Interface mutations in a minibinder directed at the N-acetyltransferase YvbK

The target was the N-acetyltransferase YvbK from Mucispirillum, possibly a single domain of the full protein. Its site comprised the N-terminal strand, one face of a nearby helix and the C-terminal end of the chain. The binder was an 83-residue minibinder.

Target sequence: MLIIKQYPHEMEIPYHLLLDADPSKKLVDKYLSCGILFGAFYNAELAGECLLIFHKNTAEIINLAVLEKYQNKSIGKSLISMAENQALLCGYKCIEIGTTEHLVKYYEKLGYKYNKTIKDFFVKNYEFPVIDNGIILKNMIRLMKNL

Starting binder sequence: MFLKNATLEEIIEKIKEAKINEVLQATYEDLYVDVFKESPNGFFVIGSKIPIGAPDAEAYAKLVDSFEEVKEIIKEFLEEVRK

Folding the sequences together gives this model.
Amino acid sequence: MLIIKQYPHEMEIPYHLLLDADPSKKLVDKYLSCGILFGAFYNAELAGECLLIFHKNTAEIINLAVLEKYQNKSIGKSLISMAENQALLCGYKCIEIGTTEHLVKYYEKLGYKYNKTIKDFFVKNYEFPVIDNGIILKNMIRLMKNL
Amino acid sequence: MFLKNATLEEIIEKIKEAKINEVLQATYEDLYVDVFKESPNGFFVIGSKIPIGAPDAEAYAKLVDSFEEVKEIIKEFLEEVRK
């Protein structure tokens, strides 16, 4: 059975998940200091996390990762739904995510729509090339969902 | 929208009326329940012993695809919080 909660302050920061989603510890630590980290626990084991931050007029899912062994159990979708629920309860009417071209269709099925492209985002904001499935990432695709 | 001491039937009636991307908050017996309507028949159901907005809330959670499943999972979550 799946339990989702704010990640306990007393537990060790789950860098193995956070850095899988974003290899920059510097950026991860920046957002951890000002966001809400949700943990998904499947049969008491940490299976995934979602880091939600708030801007003036919009919420953002800035980090999302699910352990490989727990993929295909809709845990990622459940974490996104929890973040959207939280944003709604906090009074936000819009939620955003930055993603790569190959994941756009996944988020579109969840009601996200194209907002803009940030050219060379991964080139400008990371010390080393960011590689996903053998492809060097360059541009970030910003998607948004009206809540 | 918040329903105190709701029946399952009252919860279903309200989620039928809800707009997509609305959250119905309710209490059902000992259970605090959020039902987030994601599509006409798609729901994210959250259940906890304490109000779900509380920082220390531990929420049972499931995505379901029908009104009958909403009722079933709410009963399941109630059993879990009573353990």

All structures were computed, and so was every verdict on whether binding rose, fell or held; nothing was measured. Each mutant was made from the running best, initially the starting binder, and compared with it.

L63S was predicted to be strongly unfavorable for binding the target. Binder L63, in the fifth strand, had rested against K77 and S78 of the target helix, whereas serine kept no steady contact. Binder F77 also lost touch with target M1. A small polar side chain probably could not replace the leucine's nonpolar surface.

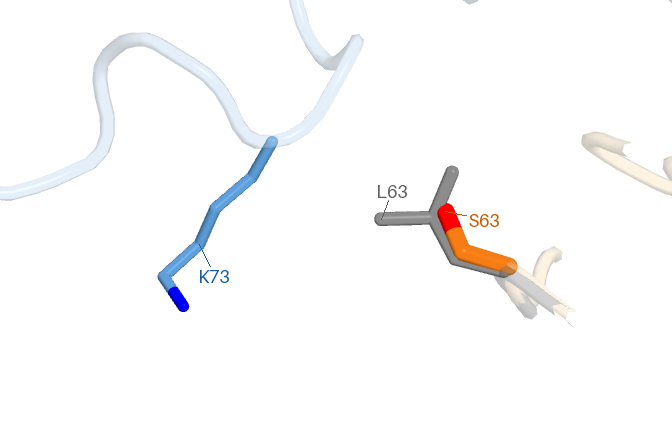
L63S near target K73, with the old binder laid onto the new pose; in close-ups the old side chain is gray, the new one orange and target residues blue. Each close-up shows one of several predicted models, with close polar atoms joined by dashes; a bond that most other predictions lack is treated as absent in the text.

The sequence containing Y60F was predicted to bind the target far more loosely. Binder Y60, also in the fifth strand, had lain against target M1 and I3, and the mutant could not be placed reliably on the target. Only a hydroxyl had been removed, but the contacts did not reveal why it might matter.

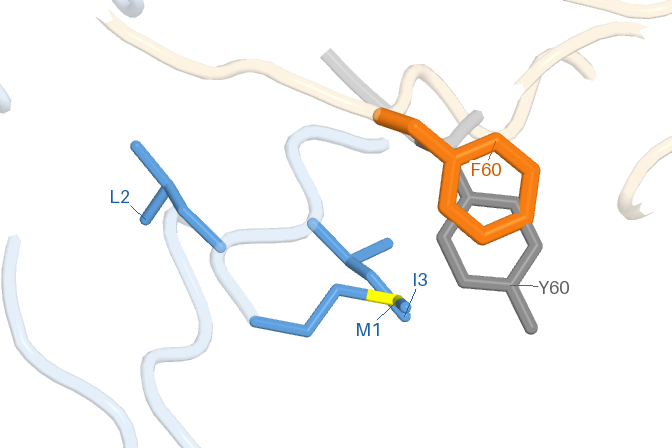
Y60F with target M1, L2 and I3.

With P55G in place, the target was engaged far worse in the model than by the running best. Proline and glycine at this binder loop position both merely grazed target Q6, so the contacts did not explain the loss. Glycine permits many more backbone conformations and may have loosened the loop leading into the fifth strand.

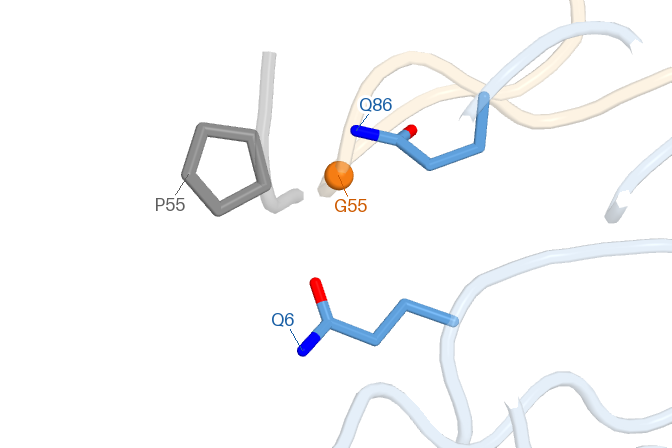
P55G with target Q6 and Q86.

The A59L mutant was predicted to be a tighter binder than the running best. Binder A59, in the fifth strand, had formed a backbone hydrogen bond with target I4. Leucine preserved it and added side-chain contact with target I4 and M82, probably filling nonpolar space between the target's strand and helix. Binder F36 also gained contact with target N85, while binder E58 and E76 no longer leaned on target K5 and M1, respectively. A59L was carried forward.

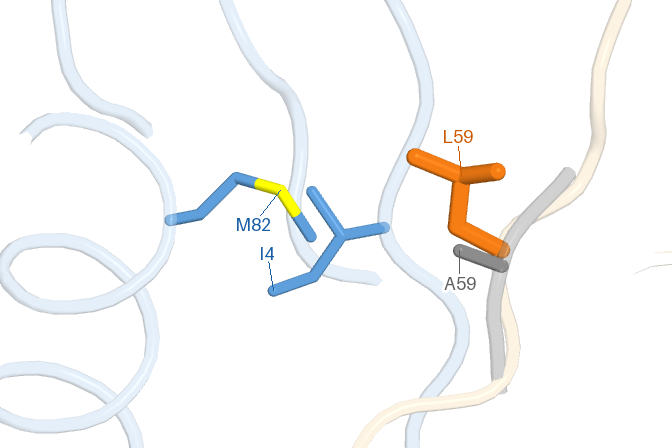
A59L with target I4 and M82.

For F44Y, predicted affinity was severely compromised. Binder F44, in the fourth strand, had sat against S78, S81 and M82 of the target helix, and no dependable binding arrangement emerged with tyrosine. The added hydroxyl may have lacked room or a hydrogen-bonding partner against the helix.

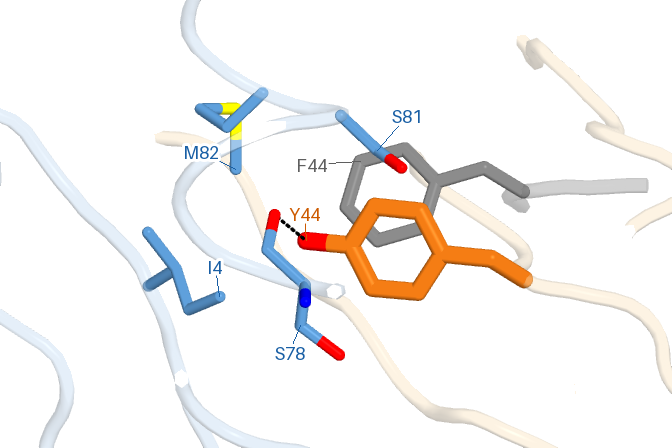
F44Y with target I4, S78, S81 and M82.

F36L was computed to be favorable for binding. Binder F36, in the third strand, had touched target E84, N85 and L88, of which leucine retained only N85. The diminished contact did not account for the gain, although a smaller side chain may have let the binder's sheet settle more comfortably on the helix. F36L joined A59L in the running best.

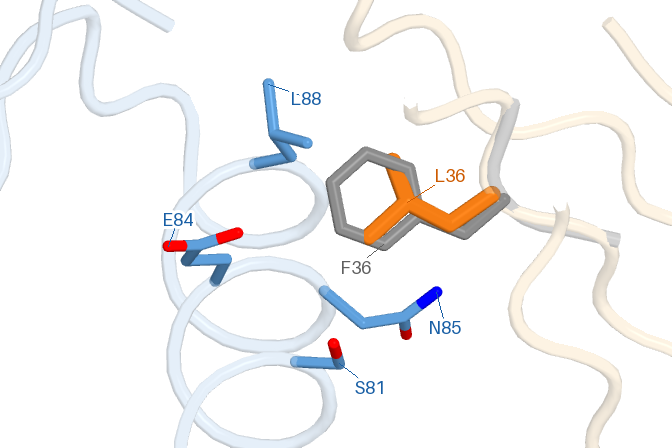
F36L with target S81, E84, N85 and L88.

The sequence containing Y60M and E80I was expected to bind much more loosely. Binder M60 still met target M1 and I3, and I80, in the binder's second helix, met target M1 as the glutamate had. However, binder L59 and V61's forerunner A61 lost side-chain contact with target I4, and binder F77 left target M1, while binder E58 came to rest on target K5. The fit along the target strand appeared to have shifted, but neither mutation could be blamed individually.

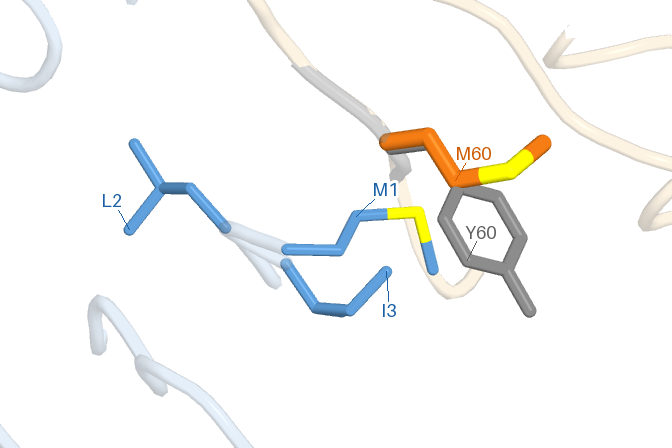
Y60M with target M1, L2 and I3.

With A57L in place, predicted engagement of the target was far poorer than with the running best. Binder A57, in the loop before the fifth strand, had only brushed target I4 and K5, and the mutant's position on the target was uncertain. Such marginal contact offered no explanation, though a disturbed loop conformation was possible.

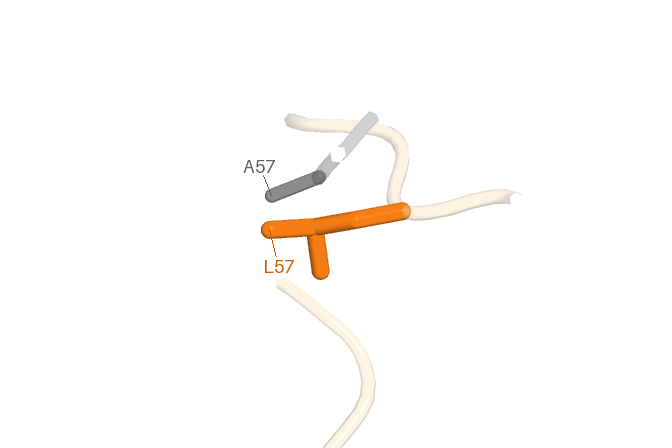
A57L, with the mutant laid onto the earlier design's pose and no target residue near enough to be drawn.

The mutant combining E38Q and A61V was modelled as a tighter binder than the running best. Binder E38, in the third strand, had hydrogen-bonded to target S81 while lying near the like-charged target E84; glutamine kept the bond without that charge. In the fifth strand, binder V61 retained the alanine's backbone bond to target L2 and its contact with target I4, and added side-chain contact with L2. Binder L63 lost touch with target S78. Relieved repulsion and fuller packing were both plausible causes and could not be separated. Both mutations were carried forward.

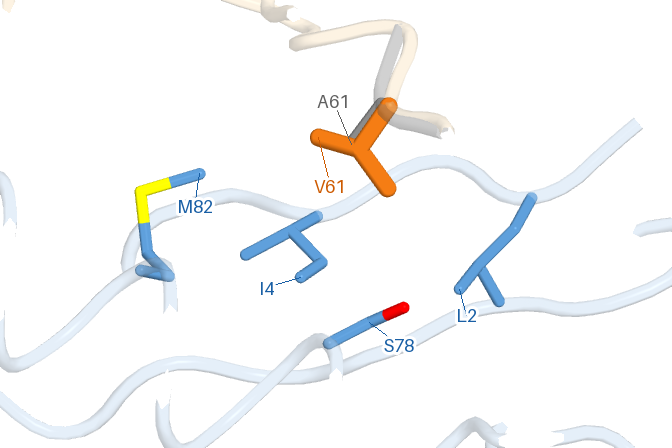
A61V with target L2, I4, S78 and M82.

For I46E together with E58Q, predicted affinity was compromised. Binder I46, in the fourth strand, had contacted target M82 and N85; glutamate stayed against N85 and hydrogen-bonded to it, but gave up M82. In the loop, binder Q58 touched target K5 without the glutamate's salt bridge. Binder V23, L36 and L59 also parted from target L89, N85 and M82, respectively. Lost nonpolar contact, the lost charge pair or both may have outweighed the new hydrogen bond.

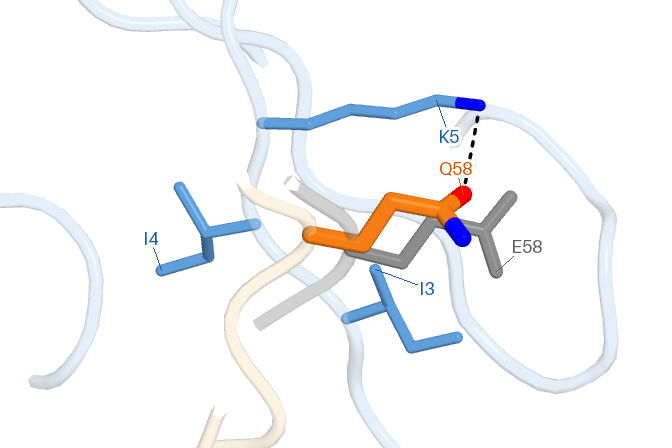
E58Q with target I3, I4 and K5.

A57Y was predicted to be unfavorable. Like alanine, tyrosine in this binder loop scarcely reached target I4 and K5. Binder L59 lost side-chain contact with target I4, while binder E58 and L63 gained contact with target I3 and S78, respectively. Both larger replacements at position 57 had thus fared worse, perhaps through the loop's shape, although the milder penalty for tyrosine, on a later background, argued against bulk alone.

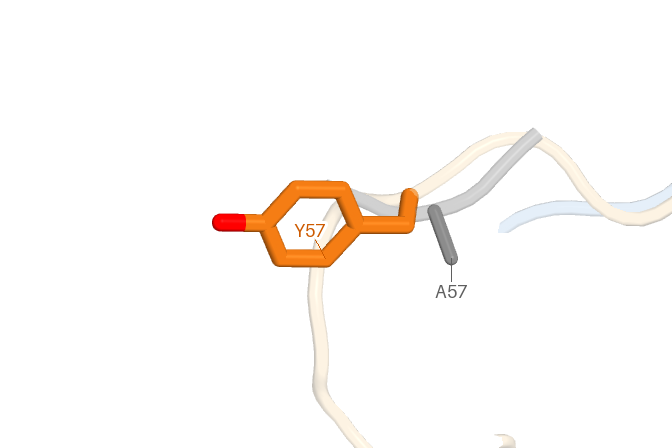
A57Y, with no target residue near enough to be drawn.

The sequence containing E80Q was predicted to bind with essentially unchanged tightness. Glutamine in the binder's second helix lay against target M1 just as glutamate had, suggesting that this contact did not depend on the negative charge. The mutation was not retained.

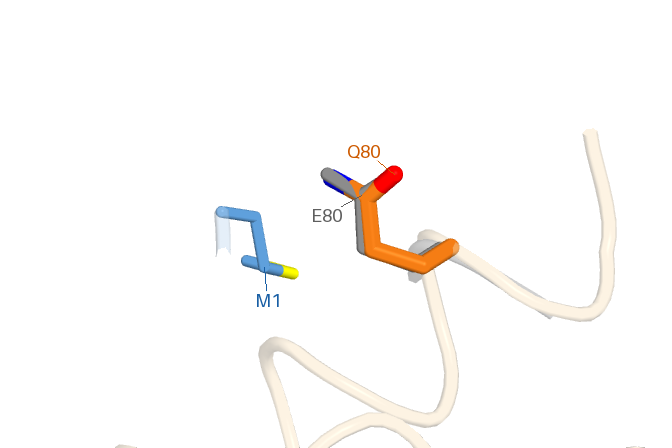
E80Q with target M1.

With F44I and Y60F in place, the target was expected to be engaged far worse than by the running best. Binder I44 reached only target S81, losing the phenylalanine's contacts with S78 and M82, while binder F60 stayed against target M1 and I3. Binder I46 and L59 also lost target M82, and the side chain of binder V61 lost target L2. New contacts of binder L36, E58 and E76 with target L88, K5 and M1, respectively, evidently did not compensate. Since Y60F alone had been very damaging earlier, the share due to F44I remained unknown.

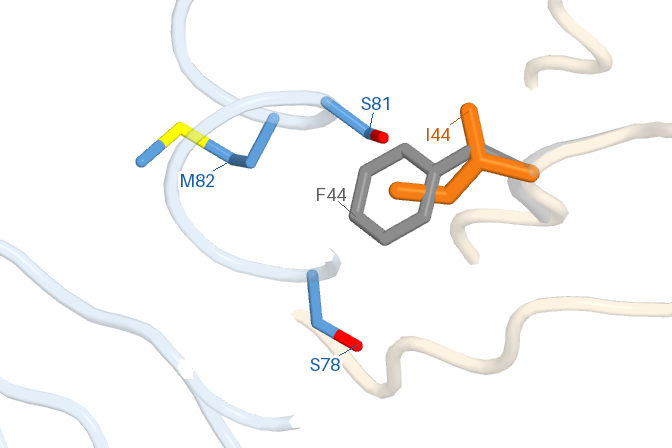
F44I with target S78, S81 and M82.

The V61L mutant was computed to be a much looser binder than the running best. Binder L61 still touched target L2 and I4, and binder E76 gained contact with target M1, but the backbone hydrogen bond to target L2 disappeared. Alanine and valine had both supported that bond, so the longer leucine may have wedged the paired strands apart.

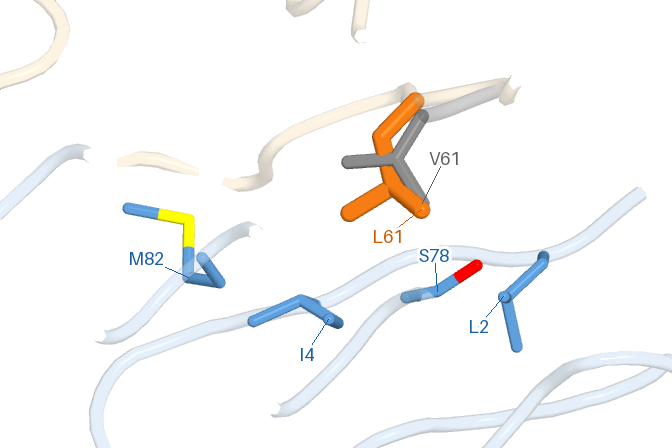
V61L with target L2, I4, S78 and M82.

For L63M, predicted affinity was about unaltered. Binder methionine rested on target K77 as leucine had. Set beside the serine result, this suggested that the position needed a sizeable nonpolar side chain but tolerated different shapes. The running best kept leucine.

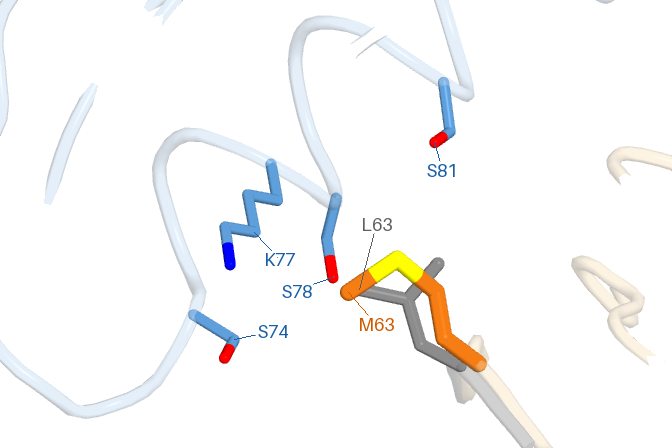
L63M with target S74, K77, S78 and S81.

N21L had no appreciable predicted effect on binding. Binder N21, in the second strand, had hydrogen-bonded to the backbone of target N146 and touched target L147. Leucine gave up the bond and lay against target K145 and L147, so the added packing may have offset the lost polar interaction. The mutation was not carried forward.

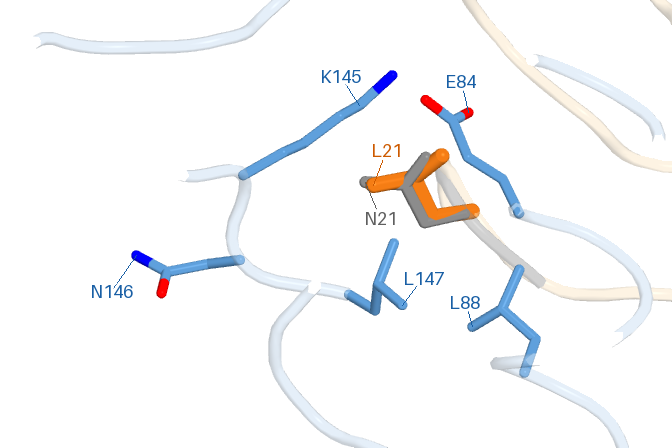
N21L with target E84, L88, K145, N146 and L147.

The sequence containing V61E was predicted to bind far more loosely. Binder V61 had paired with the backbone of target L2 and nestled against target L2 and I4, but the glutamate mutant yielded no trustworthy model of the complex. A longer, charged side chain was probably ill suited to this confined nonpolar spot.

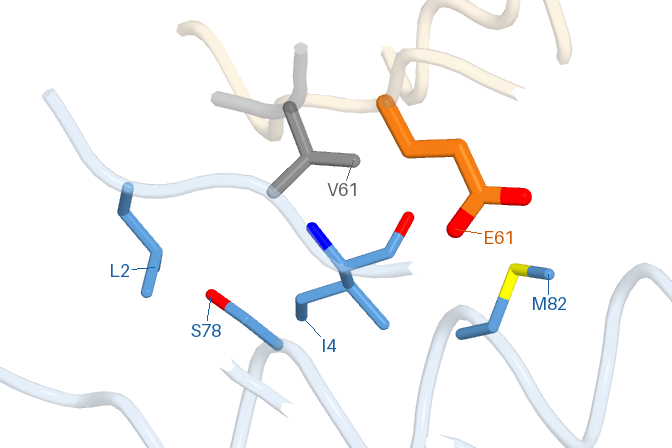
V61E with target L2, I4, S78 and M82.

The best design overall carried F36L, E38Q, A59L and A61V. It was predicted to bind far better than the starting binder, and its interface was modelled with confidence.

Final binder sequence: MFLKNATLEEIIEKIKEAKINEVLQATYEDLYVDVLKQSPNGFFVIGSKIPIGAPDAELYVKLVDSFEEVKEIIKEFLEEVRK

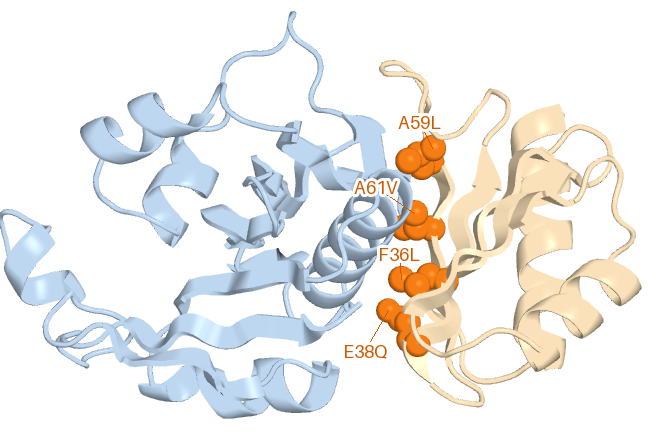
The whole final complex, with the target pale blue, the binder pale orange and side chains that differ from the start shown as orange spheres.

Taken together, the predictions favored a binder that paired its fifth strand with the backbone of target L2 and I4 and laid nonpolar side chains against the adjacent helix. Along that binder strand they favored leucine at 59, reaching target I4 and M82; tyrosine at 60, over target M1 and I3; a compact nonpolar residue such as valine at 61; and leucine or methionine at 63, against target K77. Facing the helix, the preferred binder residues were phenylalanine at 44 and leucine at 36. Neutral glutamine at 38 near target E84, isoleucine at 46 on target M82, and glutamate at 58 opposite target K5 belonged to the favored combination, although these positions were changed only in pairs. Binder positions 21 and 80 tolerated leucine and glutamine, respectively.

The predictions argued against leucine or glutamate at binder position 61, serine at 63, tyrosine at 44 and removal of the hydroxyl at 60. They also favored leaving binder P55 and A57 intact, even though these loop residues hardly contacted the target.